# Minibinder variants against a tail assembly chaperone

The target was a tail assembly chaperone, modelled with this sequence: MPGIFYRRDMNPEEELRFYENLKRDLPGKERELKSMEQTMRGKKGAELDAIKRKAGTLAMEIGGMKNTIKAIKHKRGLK

The starting minibinder was: SEREEAMDGAQSFFDFFSGIQKQVNRLIAAAKAEGGPAADRLIEKLRGQRSYLREMMARLAAELERLSQ

Predicted structure:
């Protein structure tokens, strides 16, 4: 999980640093989710449920990170 | 069998993500009813999360179709 949640009222220096941190962290998060998808094979019951819960949390985090990256790019005119 | 286990796992993930999507849809509806700038920002965030959930579900559906061969 990123250490700092995005706030729309961040000053420009905070916002750029947060954006750079998100871009740095996102690939690792996506790899982790892909790993969970592979690990789910052959799992059942409580073990599968545990992987599903972690994957759900991670998927929502990744979706939020991607959306925030898009928002900052748009706000600052980055293409 | 290995294939059946893979299909069961993928189906379970798809159903779980589908449940999350339903909850996100309810949150979007509630935010629309609330209205205002804060609600608009929440809706934007929720739509981004929903888009990624749909992408993941599409990948799982494609895998299920492939495994059913």
């Amino acid at each position: 999980m990123p250490g700092i949640f995005y706030r729309r009222d961040m000053n420009p220096e905070e916002e750029l640093r947060f954006y750079e941190n998100l871009k740095r962290d996102l690939p690792g998060k996506e790899r982790e989710l892909k790993s969970m998808e592979q690990t789910m094979r052959g799992k059942k019951g409580a073990e599968l449920d545990a992987i599903k819960r972690k994957a759900g949390t991670l998927a929502m985090e990744i979706g939020g990170m991607k959306n925030t990256i898009k928002a900052i790019k748009h706000k600052r005119g980055l293409k | 069998s290995e294939r059946e286990e893979a299909m069961d796992g993928a189906q379970s993930f798809f159903d779980f993500f589908s449940g999350i999507q339903k909850q996100v849809n309810r949150l979007i509806a509630a935010a629309k009813a609330e209205g205002g700038p804060a609600a608009d920002r929440l809706i934007e965030k929720l739509r981004g999360q929903r888009s990624y959930l749909r992408e993941m579900m599409a990948r799982l559906a494609a895998e299920l179709e492939r495994l059913s061969q």

All structures and binding outcomes below were predicted by computation, and none was measured at the bench.

1. The first design changed Ala6 to Gly and Glu63 to Met in the starting binder, the initial reference. Ala6 had rested against target Arg41, with which Glu63 formed a salt bridge. The pair was predicted to be very harmful, and no reliable binding mode emerged. A more flexible first helix or the lost charge pair could have been responsible.

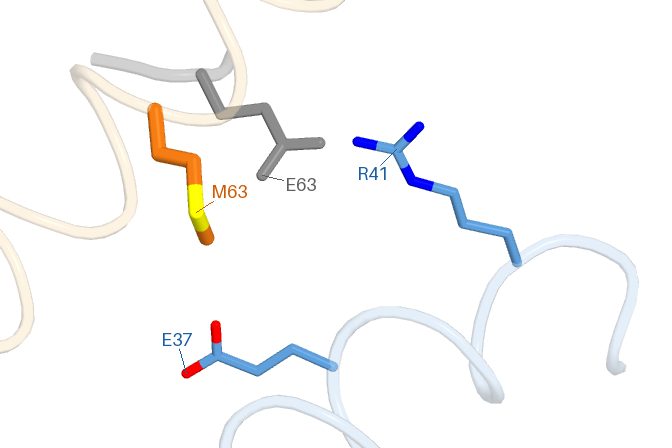
Glu63 to Met, overlaid on the reference pose near target Glu37 and Arg41, with the old side chain gray, the new one orange and target residues blue. The close-ups each come from a single predicted structure, whose polar contacts are dashed; the description keeps to bonds found in a majority of the models.

2. Glu63 to Lys reversed the charge facing target Arg41. Predicted affinity was lower, and the binder could not be placed with confidence. In this reference, trading attraction for repulsion probably unsettled the docking.

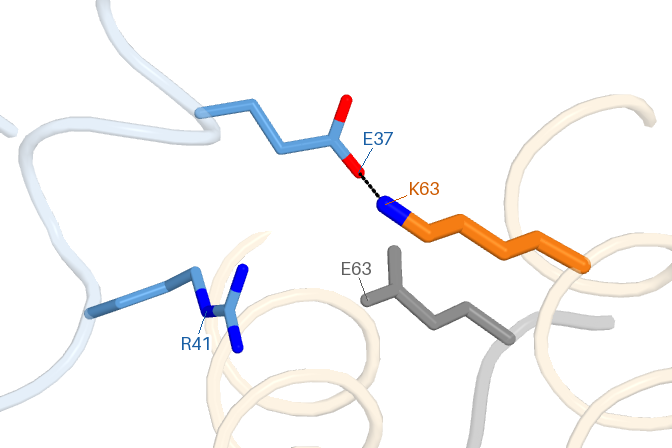
Glu63 to Lys beside target Glu37 and Arg41.

3. Phe13 to Tyr and Phe16 to Ile altered two rings on the binder's first helix. Phe13 had sat among target Met40, Leu48, Ile51, Lys52 and Ala55, and Phe16 against target Lys52 and Arg53. The calculation strongly disfavored the design and left its pose uncertain. The added hydroxyl and the lost ring could not be judged separately here.

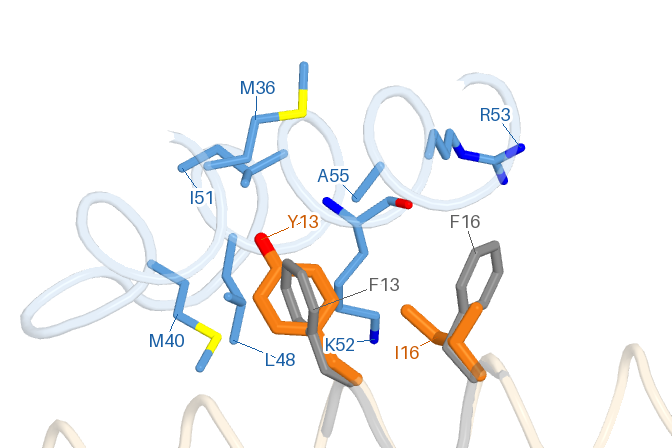
Phe13 to Tyr and Phe16 to Ile, overlaid on the reference pose near target Met40, Leu48, Lys52 and Arg53.

4. Glu5 to Phe replaced a residue touching target loop residue Gly42, while Phe16 to Trp enlarged the ring on target Lys52 and Arg53. Together they were predicted to destabilize the complex. No dependable pose was available to show whether either bulky group fitted poorly.

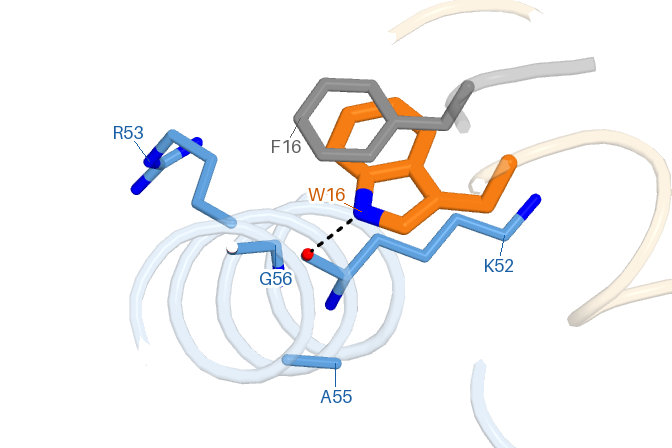
Phe16 to Trp with target Lys52, Arg53, Ala55 and Gly56.

5. Tyr52 to Gly removed a second-helix side chain that had contacted target Leu33, Ala59, Ile62, Gly63 and Lys66. Predicted affinity was much higher, and this design became the reference. Gly52 only grazed target Ala59 and Gly63. Binder Phe17 gained contact with target Gly56, while Glu5, Ala6 and Phe13 lost target Gly42, Arg41 and Ala55, respectively. Alanine and glycine leave a helix surface flat, so the tyrosine may have propped the proteins apart despite its many contacts.

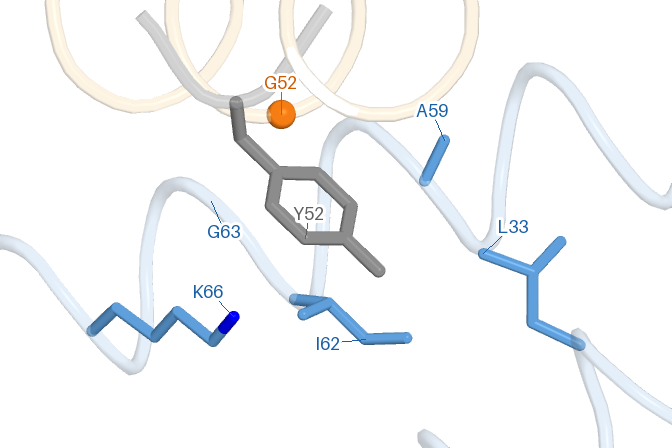
Tyr52 to Gly opposite target Leu33, Ala59, Ile62, Gly63 and Lys66.

6. Phe13 to Tyr was next paired with Phe16 to Val. The first ring had touched target Met40, Leu48, Ile51 and Lys52, the second target Lys52 and Arg53. The combination was predicted to be very harmful and gave no trustworthy pose. Valine, short and poorly suited to helices, plausibly could not replace a broad ring, although its effect was not isolated.

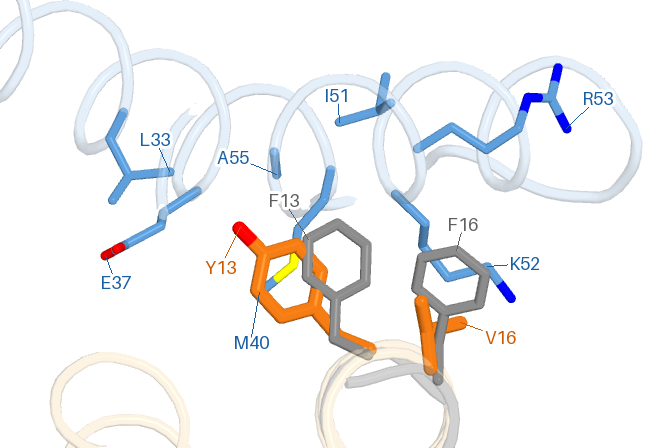
Phe13 to Tyr and Phe16 to Val, overlaid on the reference pose near target Met40, Ile51, Lys52 and Arg53.

7. Glu63 to Lys, now in the Gly52 background, again replaced the partner of target Arg41. It was predicted to be harmless but was not carried forward. Lys63 brushed target Glu37 and Met40, and binder Glu2 took up a salt bridge with target Arg41. Binder Arg59 lost its bridge to target Glu37, and binder Glu55 approached the like-charged target Glu30. The substitute pairing may have offset these costs.

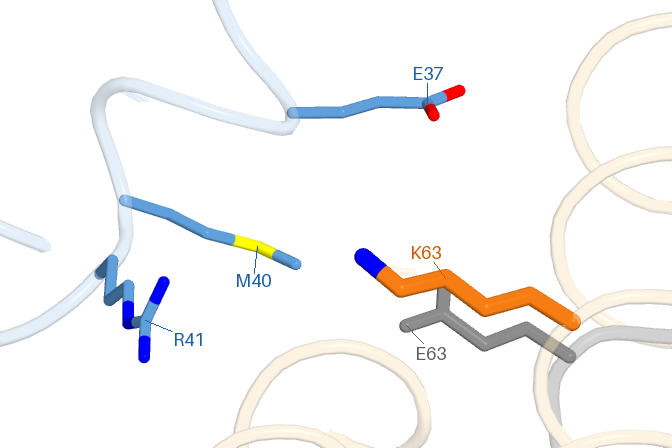
Glu63 to Lys with target Glu37, Met40 and Arg41.

8. Gly48 to Tyr and Gln49 to Met changed neighbors on the second helix. Gly48 had skimmed target Met60, Gly63, Gly64 and Asn67, and Gln49 had leaned on target Met60. The calculation heavily disfavored the pair, with no well-defined docking. There was probably little room for tyrosine so near the target helix, though methionine may have contributed.

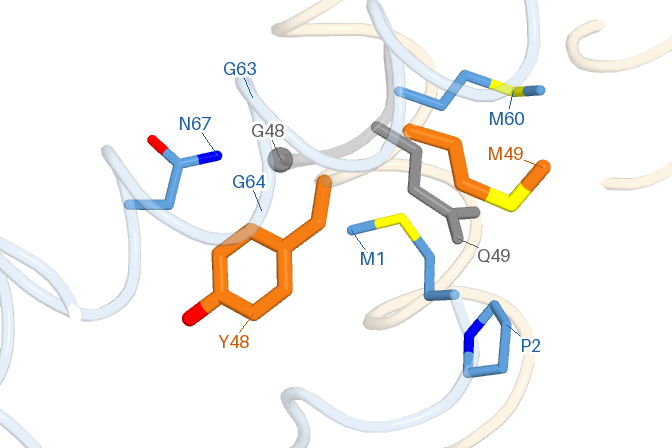
Gly48 to Tyr and Gln49 to Met near target Met60, Gly63, Gly64 and Asn67.

9. Phe13 to Tyr alone added a hydroxyl to the ring lying among target Met40, Leu48, Ile51 and Lys52. Predicted affinity was essentially unchanged, and the reference stood. Tyr13 hydrogen-bonded to the backbone of target Met40 and Arg41 and still touched target Leu48. Binder Phe17 shifted from target Ala55 toward Met40 and Lys52, while binder Ser12 lost its hydrogen bond to that lysine. Gains and losses apparently balanced, which pointed to Phe16 to Val as the likelier problem in design 6.

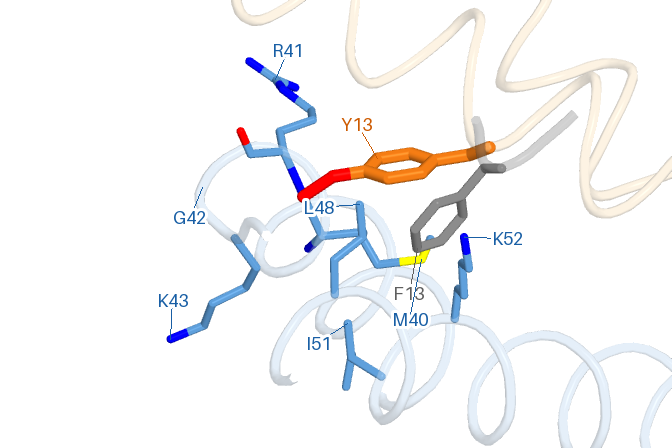
Phe13 to Tyr among target Met40, Arg41, Leu48, Ile51 and Lys52.

10. Phe16 to Leu came with Leu53 to Arg, at positions that had covered target Lys52 and Arg53, and target Met60, respectively. The mutations were predicted to destabilize the complex severely, and the binder's placement was unresolved. Losing the flat ring or putting a charge against methionine could each have spoiled nonpolar packing.

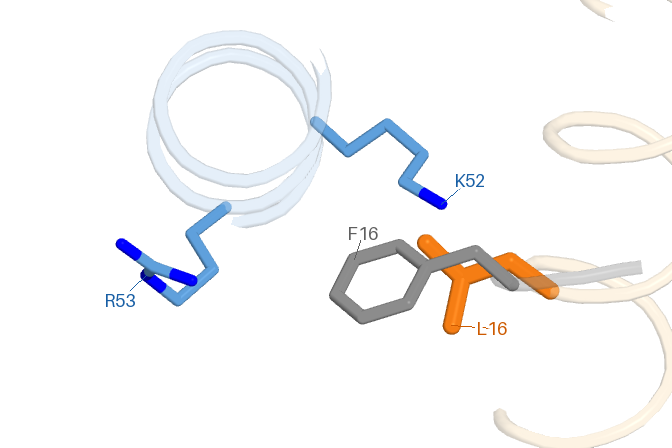
Phe16 to Leu, overlaid on the reference pose beside target Lys52 and Arg53.

11. Phe16 to Glu put an acid in place of the ring on target Lys52 and Arg53. Despite the complementary charges, predicted affinity was far lower. Glu16 retained only the lysine contact, binder Phe13 slid from target Leu48 and Ile51 toward Glu37 and Ala55, and binder Glu63 lost its bridge to target Arg41. The two basic residues beside position 16 seemed to serve mainly as a packing surface, their long carbon chains suiting a ring.

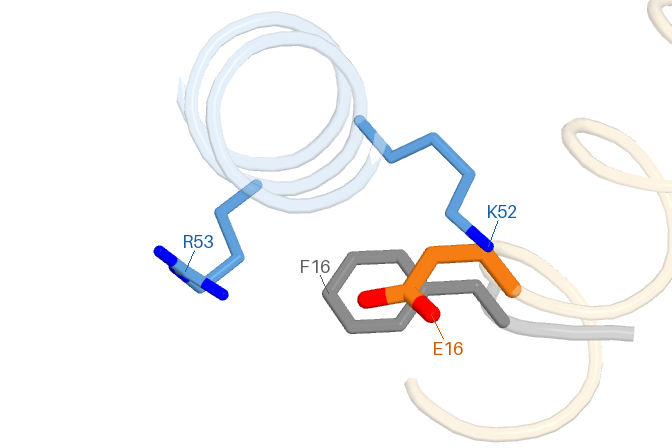
Phe16 to Glu against target Lys52 and Arg53.

12. Arg59 to Gln neutralized the binder's salt-bridge partner for target Glu37. The calculation strongly disfavored it. Gln59 made no lasting contact with the target, so the lost pairing was a likely cause. Design 7 had lost the same bridge without penalty, but there a new one had formed elsewhere.

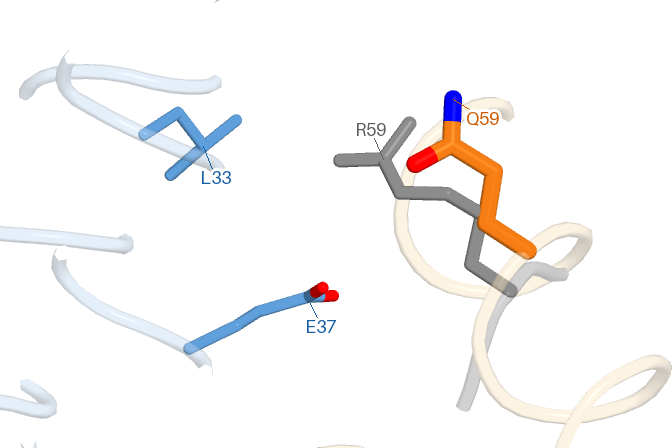
Arg59 to Gln near target Leu33 and Glu37.

13. Glu44 to Tyr and Lys45 to Phe introduced two rings early in the second helix. Glu44 had made a backbone hydrogen bond to target Asn67, whereas Lys45 had no consistent partner. The design was predicted to be harmful. Tyr44 lightly touched target Gly3, Asn67, Thr68 and Ala71, and Phe45 lay against target Met1 and Ile4. This peripheral packing perhaps failed to repay the lost hydrogen bond and surface charges.

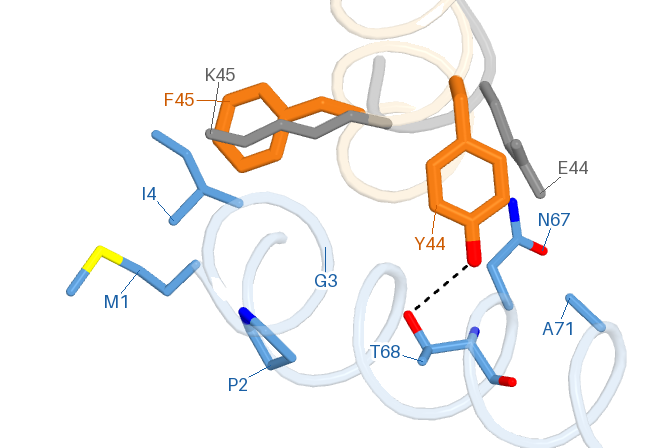
Glu44 to Tyr and Lys45 to Phe with target Met1, Ile4, Asn67, Thr68 and Ala71.

14. Ser12 to Leu replaced a small residue hydrogen-bonded to target Lys52. Predicted affinity fell sharply, and no convincing pose remained. Since design 9 had tolerated losing that bond, the bulk of leucine may have mattered more than the missing hydroxyl.

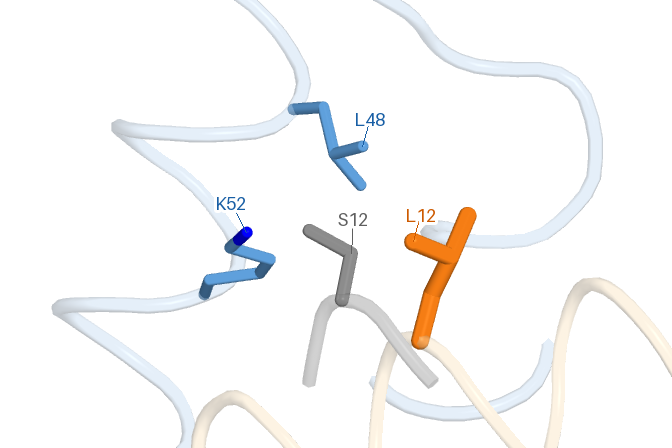
Ser12 to Leu beside target Leu48 and Lys52.

15. Glu55 to Asp shortened the acid that paired with target Lys66. The mutation was predicted to be harmless, and the reference was retained. Asp55 scarcely reached the lysine, suggesting that a close salt bridge here contributed little.

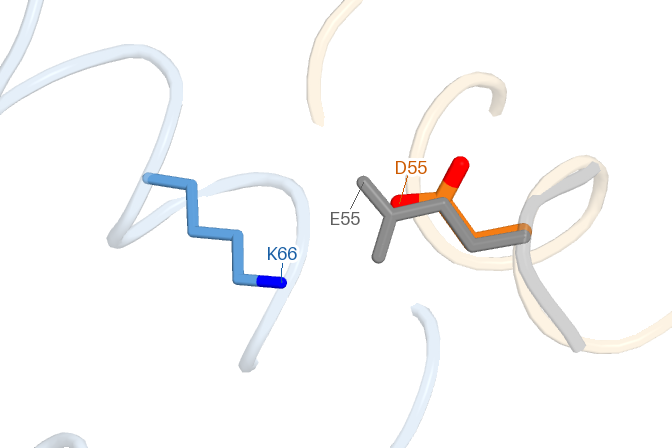
Glu55 to Asp facing target Lys66.

16. Phe13 to Gly removed the ring from target Met40, Leu48, Ile51 and Lys52, while Leu53 to Glu placed an acid by target Met60. A large destabilization of the complex was predicted, with no settled binding mode. Both mutations stripped away hydrophobic surface, so either could have accounted for it.

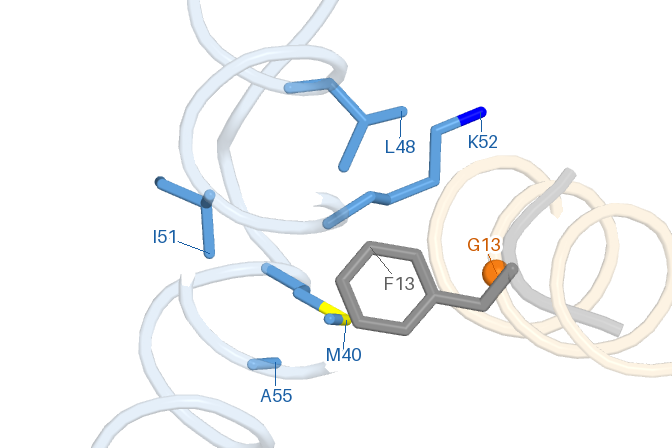
Phe13 to Gly with target Met40, Leu48, Ile51, Lys52 and Ala55.

17. Ile20 to Leu was combined with Leu42 to Gln. Ile20 had touched target Met60, and Leu42 had made no persistent target contact. The calculation favored the pair, which was carried into a new reference. Leu20 settled against target Gly56, while Gln42 stayed off the interface. Leucine may have fitted the flat surface better, but an effect of glutamine on the binder itself could not be excluded.

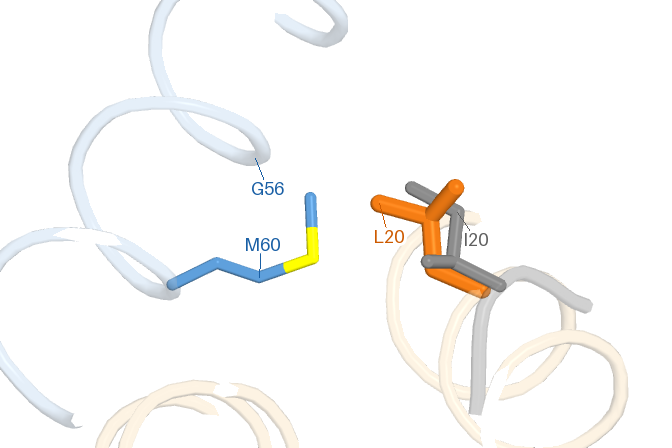
Ile20 to Leu near target Gly56 and Met60.

18. Phe17 to Met changed the residue over target Ala55 and Gly56, and Leu53 to Phe enlarged the one on target Met60. Predicted affinity was much lower. Met17 kept only target Gly56, and Phe53 still met target Met60. These modest contact changes did not explain so large a loss, though crowding by the new ring was possible.

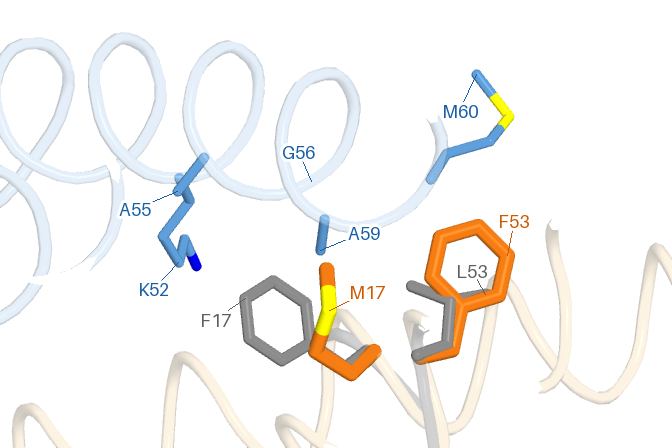
Phe17 to Met and Leu53 to Phe opposite target Ala55, Gly56, Ala59 and Met60.

19. Phe17 to Leu, on its own, trimmed the side chain over target Ala55 and Gly56. It was predicted to be helpful and was kept. Leu17 made only glancing contact with target Gly56, so a smaller residue probably let the surrounding interface seat better. That cast more suspicion on Leu53 to Phe in design 18, without clearing the methionine.

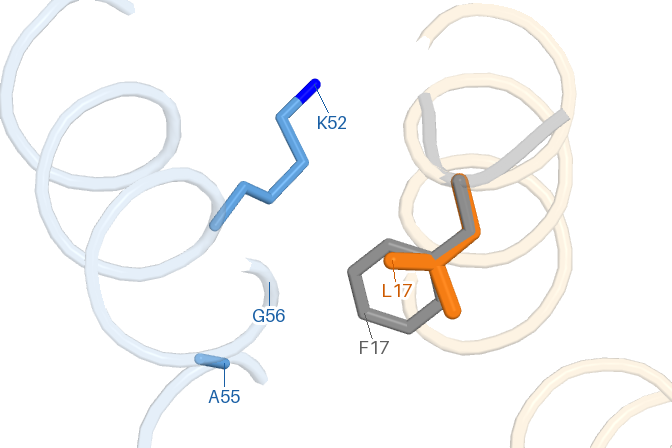
Phe17 to Leu with target Lys52, Ala55 and Gly56.

Design 19 was the best overall, carrying Phe17 to Leu, Ile20 to Leu, Leu42 to Gln and Tyr52 to Gly. Its interface was confidently modelled, and its predicted affinity was far higher than that of the start.

Its sequence was: SEREEAMDGAQSFFDFLSGLQKQVNRLIAAAKAEGGPAADRQIEKLRGQRSGLREMMARLAAELERLSQ

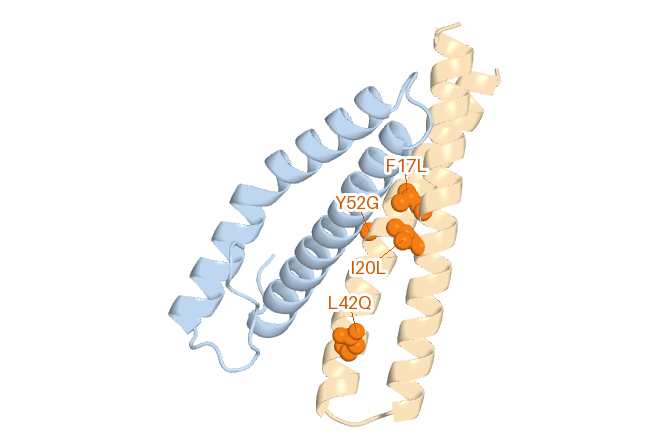
The final complex, with the target pale blue, the binder pale orange and side chains differing from the start as orange spheres.

The predictions favored a binder that kept bulk away from the flat helical face formed by target Ala55, Gly56, Ala59 and Gly63. Glycine at binder position 52 gave the clearest gain, and leucine was preferred to phenylalanine at 17. Leu20, Gly48, and the Gln49 and Leu53 contacts with target Met60 were supported only by paired mutations.

Aromatic packing was favored on the binder's first helix, with Phe or Tyr at 13 against target Met40 and Phe16 across target Lys52 and Arg53, next to a small, polar Ser12. Among the binder's charges, Arg59 was the one most worth keeping, although its bridge to target Glu37 was not evident in the final model. Position 55 accepted a shorter acid, and 63 tolerated reversal once Gly52 was present. The calculation argued against an acid at 16, leucine at 12 and glutamine at 59, and it disfavored every combination that replaced Phe16 or put a charge or ring at 53.